Student: How does a small helical binder grip a surface where greasy side chains sit among arginines and aspartates? My target is the bacterial twitching motility protein PilT: MNRVLVDAGPLVAILSERDVCHRLCLRTLESLSGSPFSCWPVITEAAWLLRAYPGVVSLLLRRVSEGIPAMFPLSSLEARPIADLLKKYESMRPQLADASLVHLADRESIDTIFTLDRRDFSVYRSARNRRFRLIPDLP

My starting binder has 68 residues: SVEEAREELEEAVRRVVRSSRRDGEPTDRELIDYYEAFQAYADAIGSREEAQEEAEEMFREAAEEAAQ

Predicted complex (target, then binder):
């Protein structure tokens, strides 16, 4: 089955019924055959974006504990490859979460990113210099 | 520029609101366009919180216009 990495934007949208992209991201999530994968830098970014809403960060963490998203670990040995990605894309001022996802995509051989930020993710490339497939799809 | 990013966000908001009223919900393209315009504006002014407050006002204004 094709595994998917998820960015902070969709996680935020899924947790907030008032988010303009809530229904789009819920529909996209429901279309997946399994849980999307993420990492703690993404969760940290999502928590920061949600910081003004009482109790929602706790809900985010509860969903993570339930496996949505499923979590990939990152050890200190991966700090250098992630830093290299931040340098490679420095003109875009990428966040740590973006570089962490690109690194994980290469480490885990995942080619599909669930993101609302198509502008930035259409620029990132895999280690084999291939484009990522971005969902939700646009024609 | 900040002015251009703001205008793009306003247009994206108007398209979302008009489609929501006409068709019951916006298209996926309109939603993605809104998200990208919002990100661009938030980056331009250096504050996601301020951009969020302004976007909420833009939605309110667009809804009032559509009701005319």

Tutor: It has to cover nonpolar groups without crowding them or burying charges unpaired. All the structures and binding changes we discuss come from computation, not measurement. The best design so far is our reference.

Student: What happens with Leu31 to Phe, in the binder's second helix?

Tutor: That is predicted to weaken binding greatly. Leu31 rests against the target's Val20 and Leu24, whereas the mutant has no reliable bound structure. A rigid aromatic ring may be too bulky here.

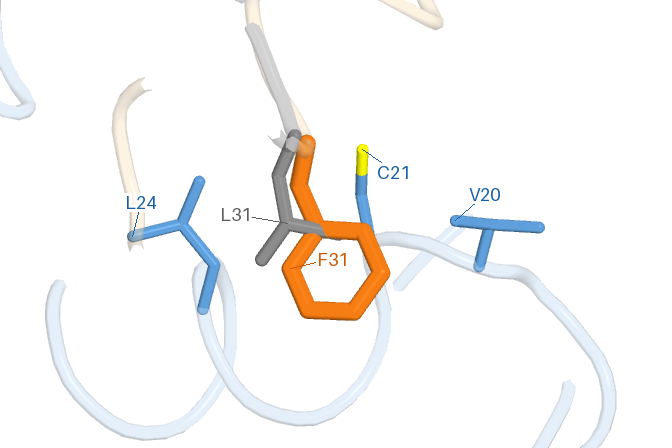
Leu31 to Phe, overlaid on the reference pose near target Val20, Cys21 and Leu24, with the old side chain gray, the new orange and the target blue. In every panel, a dashed line is a polar contact in that particular model; some don't hold up in repeat predictions, and the text doesn't count them.

Student: And Arg29 to Gln with Tyr34 to Ile, in the same helix?

Tutor: Together they are predicted to weaken binding sharply. Arg29 hydrogen-bonds to the backbone of target Pro139, and Tyr34 covers target Val20. Shorter side chains might reach neither, but the mutant's placement is uncertain and neither edit can be blamed alone.

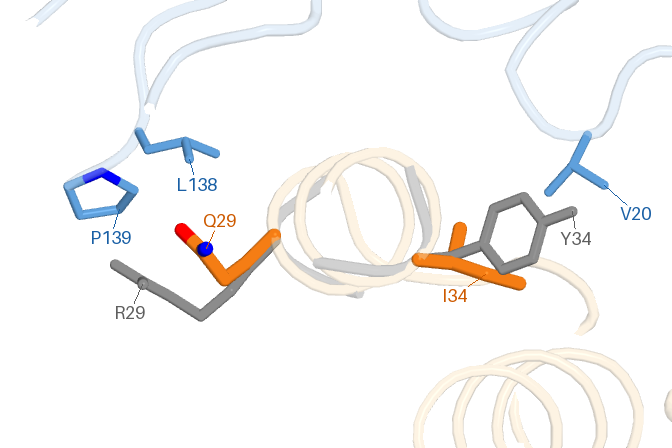
Arg29 to Gln and Tyr34 to Ile, overlaid on the reference pose near target Val20, Leu138 and Pro139.

Student: What about Asp28 to Pro, near the start of that helix?

Tutor: This edit is predicted to strengthen binding and gives a new reference. Proline keeps the contact with target Leu24. Aspartate's salt bridge to target Arg27 goes, but binder Glu25 takes it over, while binder Ile32 leaves Leu24. Proline often suits a helix's first turn, and its nonpolar ring may be a better neighbour for leucine.

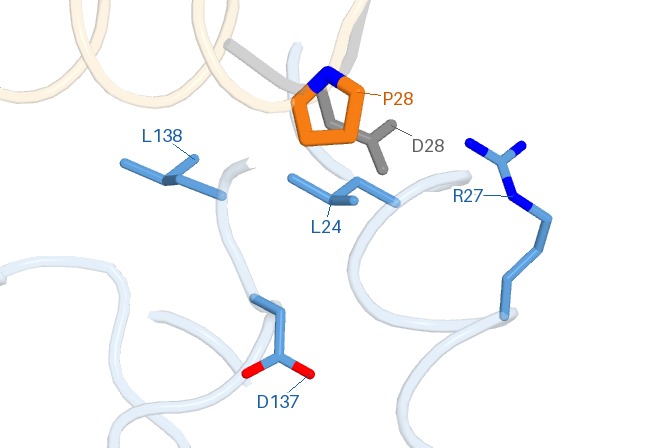
Asp28 to Pro, with target Leu24, Arg27, Asp137 and Leu138.

Student: Does Ile32 to Leu matter, given that they are isomers?

Tutor: Yes, it is predicted to weaken binding substantially. Leucine keeps isoleucine's contacts with target Leu116, Arg118 and Leu138 and adds Leu24. However, binder Glu36 loses its hydrogen bonds to the backbone of target Arg118 and Arg119. Moving the branch outward may shift the helix, at a cost that a new salt bridge from binder Asp43 to Arg119 apparently cannot repay.

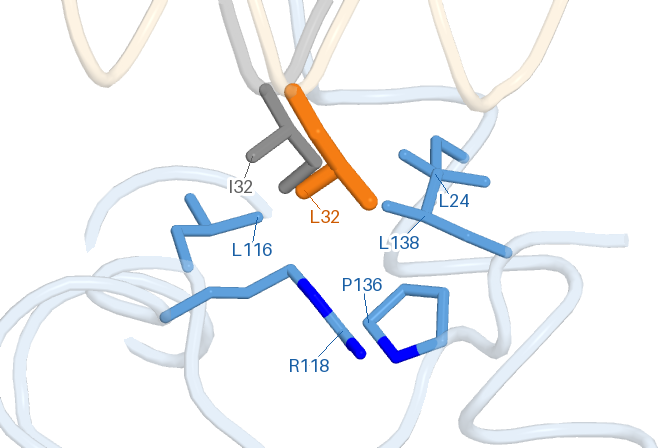
Ile32 to Leu, with target Leu24, Leu116, Arg118 and Leu138.

Student: How does Glu49 to Arg fare, in the third helix?

Tutor: The mutant is predicted to weaken binding. Glutamate has no lasting target contact, and arginine only grazes target Ala52. Placing a positive charge near target Arg51 is a plausible cause.

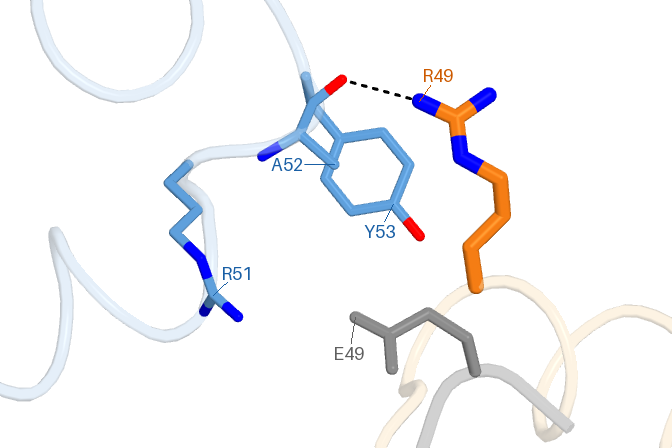
Glu49 to Arg, with target Arg51, Ala52 and Tyr53.

Student: And Glu49 to Asp?

Tutor: Aspartate is predicted to strengthen binding, so it joins the reference. It forms a salt bridge with target Arg51, and binder Glu36 now lies against target Arg119. The shorter side chain probably holds the same negative charge in a better place.

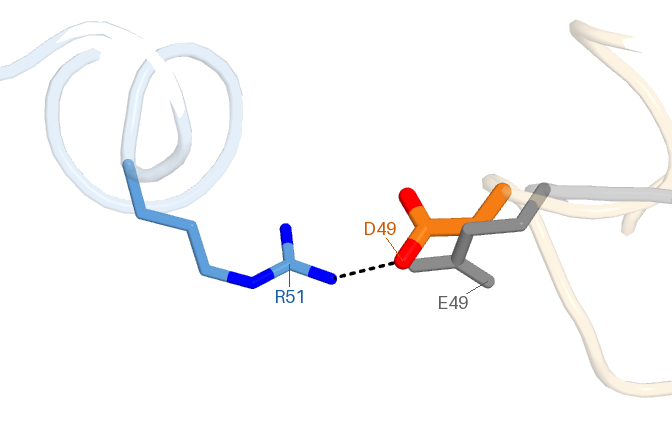
Glu49 to Asp, with target Arg51.

Student: What comes of Leu31 to Ala with Glu36 to Asn?

Tutor: The pair is predicted to strengthen binding, and both carry forward. Ala31 touches target Val20 and Cys21, where leucine touched Val20 and Leu24. Asn36 gives up glutamate's backbone hydrogen bonds and its salt bridge to target Arg119, but stays against that arginine, bonds to the backbone of target Leu116 and removes a negative charge beside target Asp117.

Binder Val16 and Glu25 also gain contacts with target Val20 and Arg23 respectively, and binder Ile32 trades Leu116 for Leu24. The helix may settle more snugly, though the credit cannot be divided.

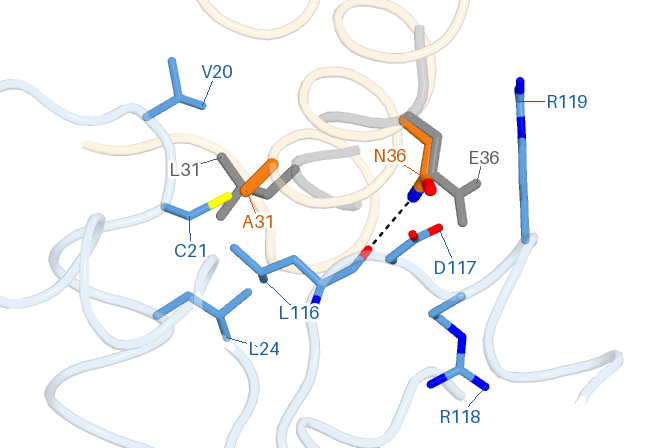
Leu31 to Ala and Glu36 to Asn, with target Val20, Cys21, Leu24 and Leu116 through Arg119.

Student: What does Ile32 to Met do?

Tutor: It is predicted to weaken binding. Methionine adds target Leu116 to isoleucine's partners, Leu24, Arg118 and Leu138. Yet binder Tyr35 loses target Gly9, and binder Asn36 loses its hydrogen bond. As with leucine, bulk farther from the backbone seems to disturb the neighbours.

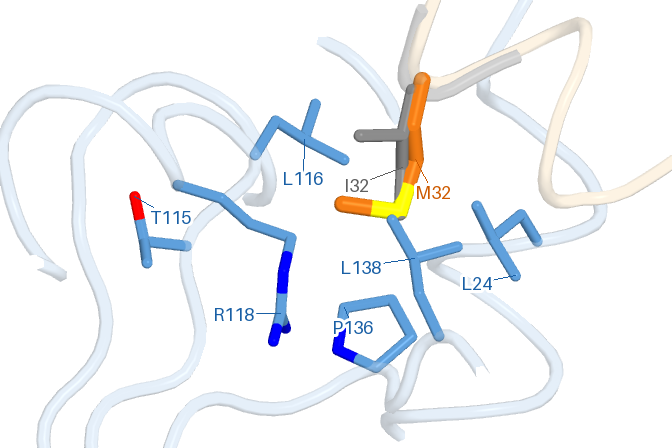
Ile32 to Met, with target Leu24, Leu116, Arg118 and Leu138.

Student: Suppose we combine Ile32 to Asp with Tyr35 to Phe?

Tutor: That is predicted to weaken binding severely, and no dependable complex emerges. Aspartate would put a charge between the target leucines that Ile32 touches. Phenylalanine removes the hydroxyl from a ring lying against target Gly9, Leu116 and Asp117. Either could be responsible.

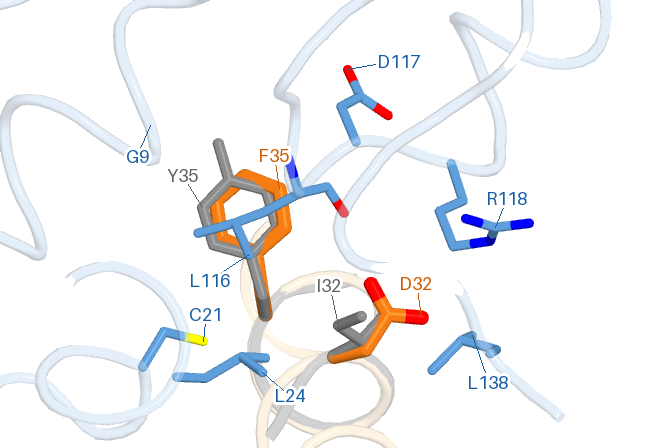
Ile32 to Asp and Tyr35 to Phe, overlaid on the reference pose near target Gly9, Leu24, Leu116, Asp117 and Leu138.

Student: How about Ala31 to Ser?

Tutor: Adding that hydroxyl is predicted to weaken binding. Serine still touches target Cys21, but replaces alanine's packing against target Val20 with a hydrogen bond to its backbone, and binder Tyr35 loses target Gly9. The bond may not make up for stripping water from a polar group.

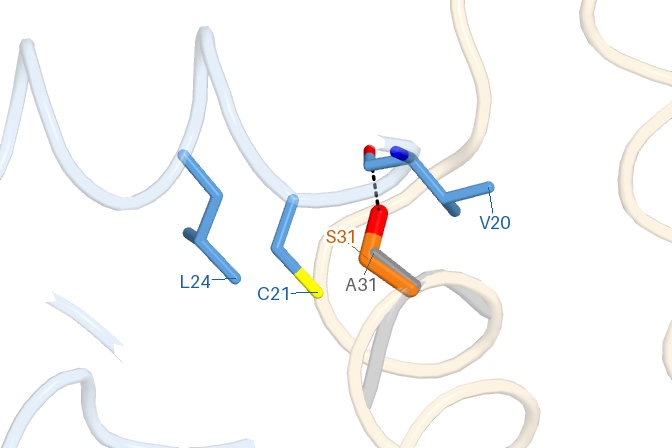
Ala31 to Ser, with target Val20, Cys21 and Leu24.

Student: And Ile32 to Val together with Gln39 to Lys?

Tutor: These edits are predicted to strengthen binding, and the mutant becomes the reference. Valine releases target Leu24 but retains Arg118 and Leu138, keeping isoleucine's branch near the backbone with less bulk. Lys39 forms a salt bridge with target Asp117, where glutamine had no stable partner. Binder Arg29 also gains a hydrogen bond to the backbone of target Leu138. Fit and charge pairing could both contribute.

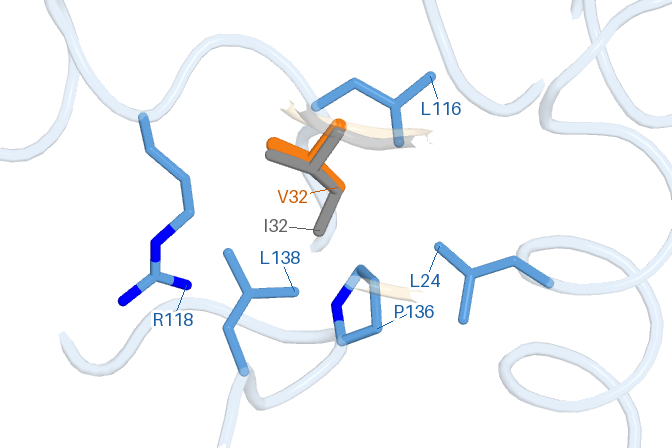
Ile32 to Val, with target Leu24, Leu116, Arg118 and Leu138.

Student: What is the effect of Ala31 to Val?

Tutor: Valine here is predicted to weaken binding. It keeps target Val20 and Cys21 and adds Leu24. Binder Tyr35 also reaches Cys21, and binder Glu25 forms a salt bridge with target Arg23. These gains don't explain the result, though crowding or valine's lower preference for helices might.

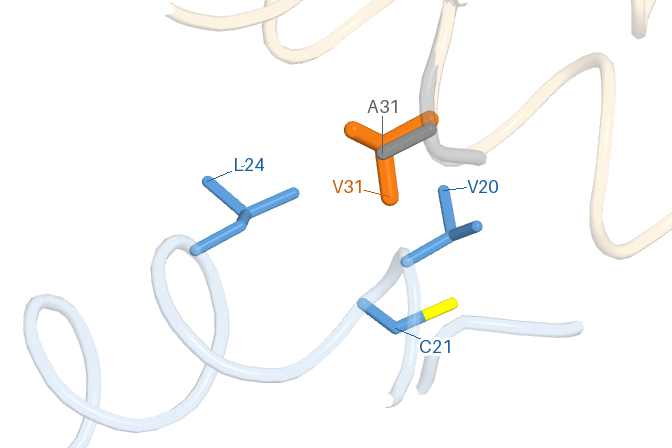
Ala31 to Val, with target Val20, Cys21 and Leu24.

Student: What about Tyr35 to Leu?

Tutor: This mutant is predicted to weaken binding by a wide margin. Leucine keeps target Leu116 and picks up Cys21, but misses Gly9 and Asp117. The loss spreads: binder Val32 leaves target Arg118, binder Asn36 loses its hydrogen bond, and binder Arg48 leaves target Trp48. Tyrosine's long, flat side chain probably helps seat the whole interface.

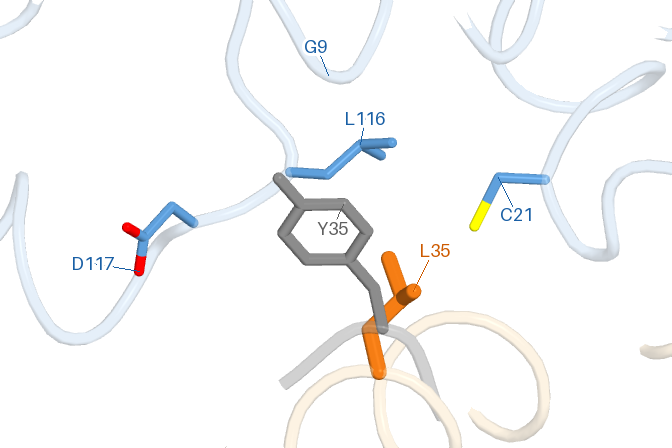
Tyr35 to Leu, with target Gly9, Cys21, Leu116 and Asp117.

Student: How do Glu25 to Ala, in the loop before the second helix, and Arg48 to Glu, in the third, fare together?

Tutor: They are predicted to weaken binding drastically, leaving the binder without a clear placement. Alanine cannot reproduce Glu25's salt bridge to target Arg27, and glutamate may cover target Trp48 and Leu49 less well than Arg48 does. Their separate costs are unknown.

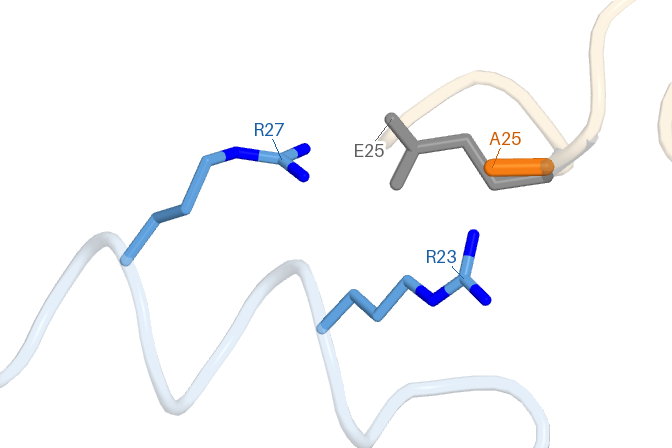
Glu25 to Ala, overlaid on the reference pose near target Arg23 and Arg27.

Student: What if Asn36 to Glu and Lys39 to Gln restore those starting residues?

Tutor: That is predicted to leave binding about the same, so the reference stands. Gln39 loses the salt bridge to target Asp117. Glu36 exchanges the hydrogen bond to target Leu116 for backbone bonds to Arg118 and Arg119 and a salt bridge with Arg119, despite sitting near Asp117's like charge. The two polar arrangements appear comparable, which suggests that Ala31 and Val32 mattered in their earlier pairings.

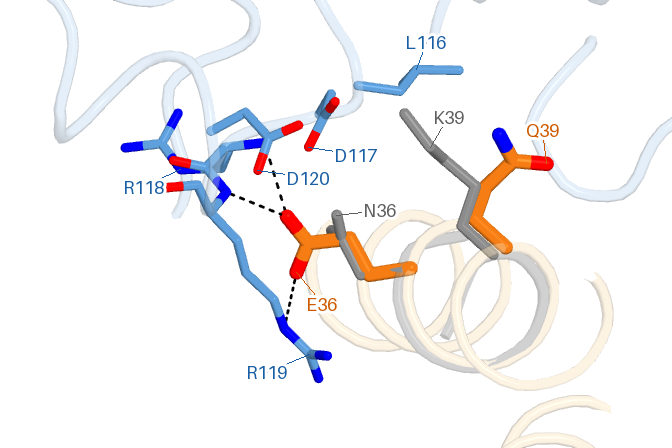
Asn36 to Glu and Lys39 to Gln, with target Leu116 through Asp120.

Student: And Glu25 to Arg with Tyr35 to Asn?

Tutor: The combination is predicted to weaken binding greatly, with no trustworthy bound arrangement. Arg25 would put a positive charge where glutamate meets target Arg23 and Arg27. Asn35 is probably too short to span target Gly9, Leu116 and Asp117. Either might be enough.

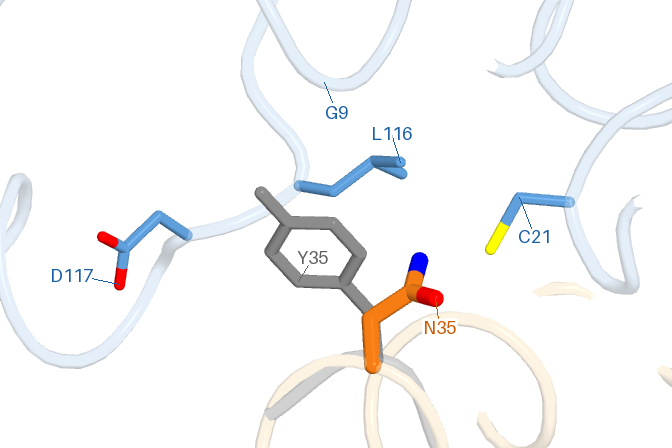
Tyr35 to Asn, overlaid on the reference pose near target Gly9, Cys21, Leu116 and Asp117.

Student: Which design comes out best overall?

Tutor: The one carrying Pro28, Ala31, Val32, Asn36, Lys39 and Asp49. It has a confidently modelled interface and is predicted to bind far more strongly than the start: SVEEAREELEEAVRRVVRSSRRDGEPTPREAVDYYNAFKAYADAIGSRDEAQEEAEEMFREAAEEAAQ

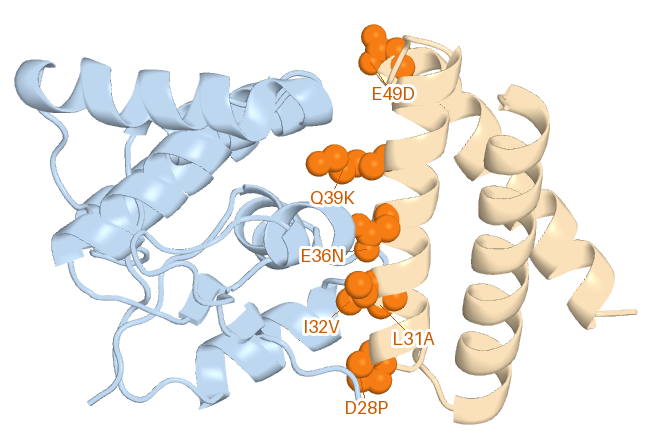
The final complex, with the target pale blue, the binder pale orange and the side chains that differ from the start as orange spheres.

Student: So what does this target want from a binder?

Tutor: The predictions favor a closely fitting second helix. That means proline at 28 against target Leu24, alanine at 31 against target Val20 and Cys21, compact valine at 32 against target Arg118 and Leu138, and tyrosine at 35 across target Gly9, Leu116 and Asp117.

Around that core, they favor aspartate at 49 for target Arg51, while binder positions 36 and 39 accept either asparagine with lysine or glutamate with glutamine. Binder Glu25, Arg29, Tyr34 and Arg48 seem worth keeping, though they are only changed in pairs here. The predictions argue against bulky or polar groups at 31, leucine or methionine at 32, leucine at 35 and arginine at 49, and extra contacts at 31 or 32 are no guarantee of a better fit.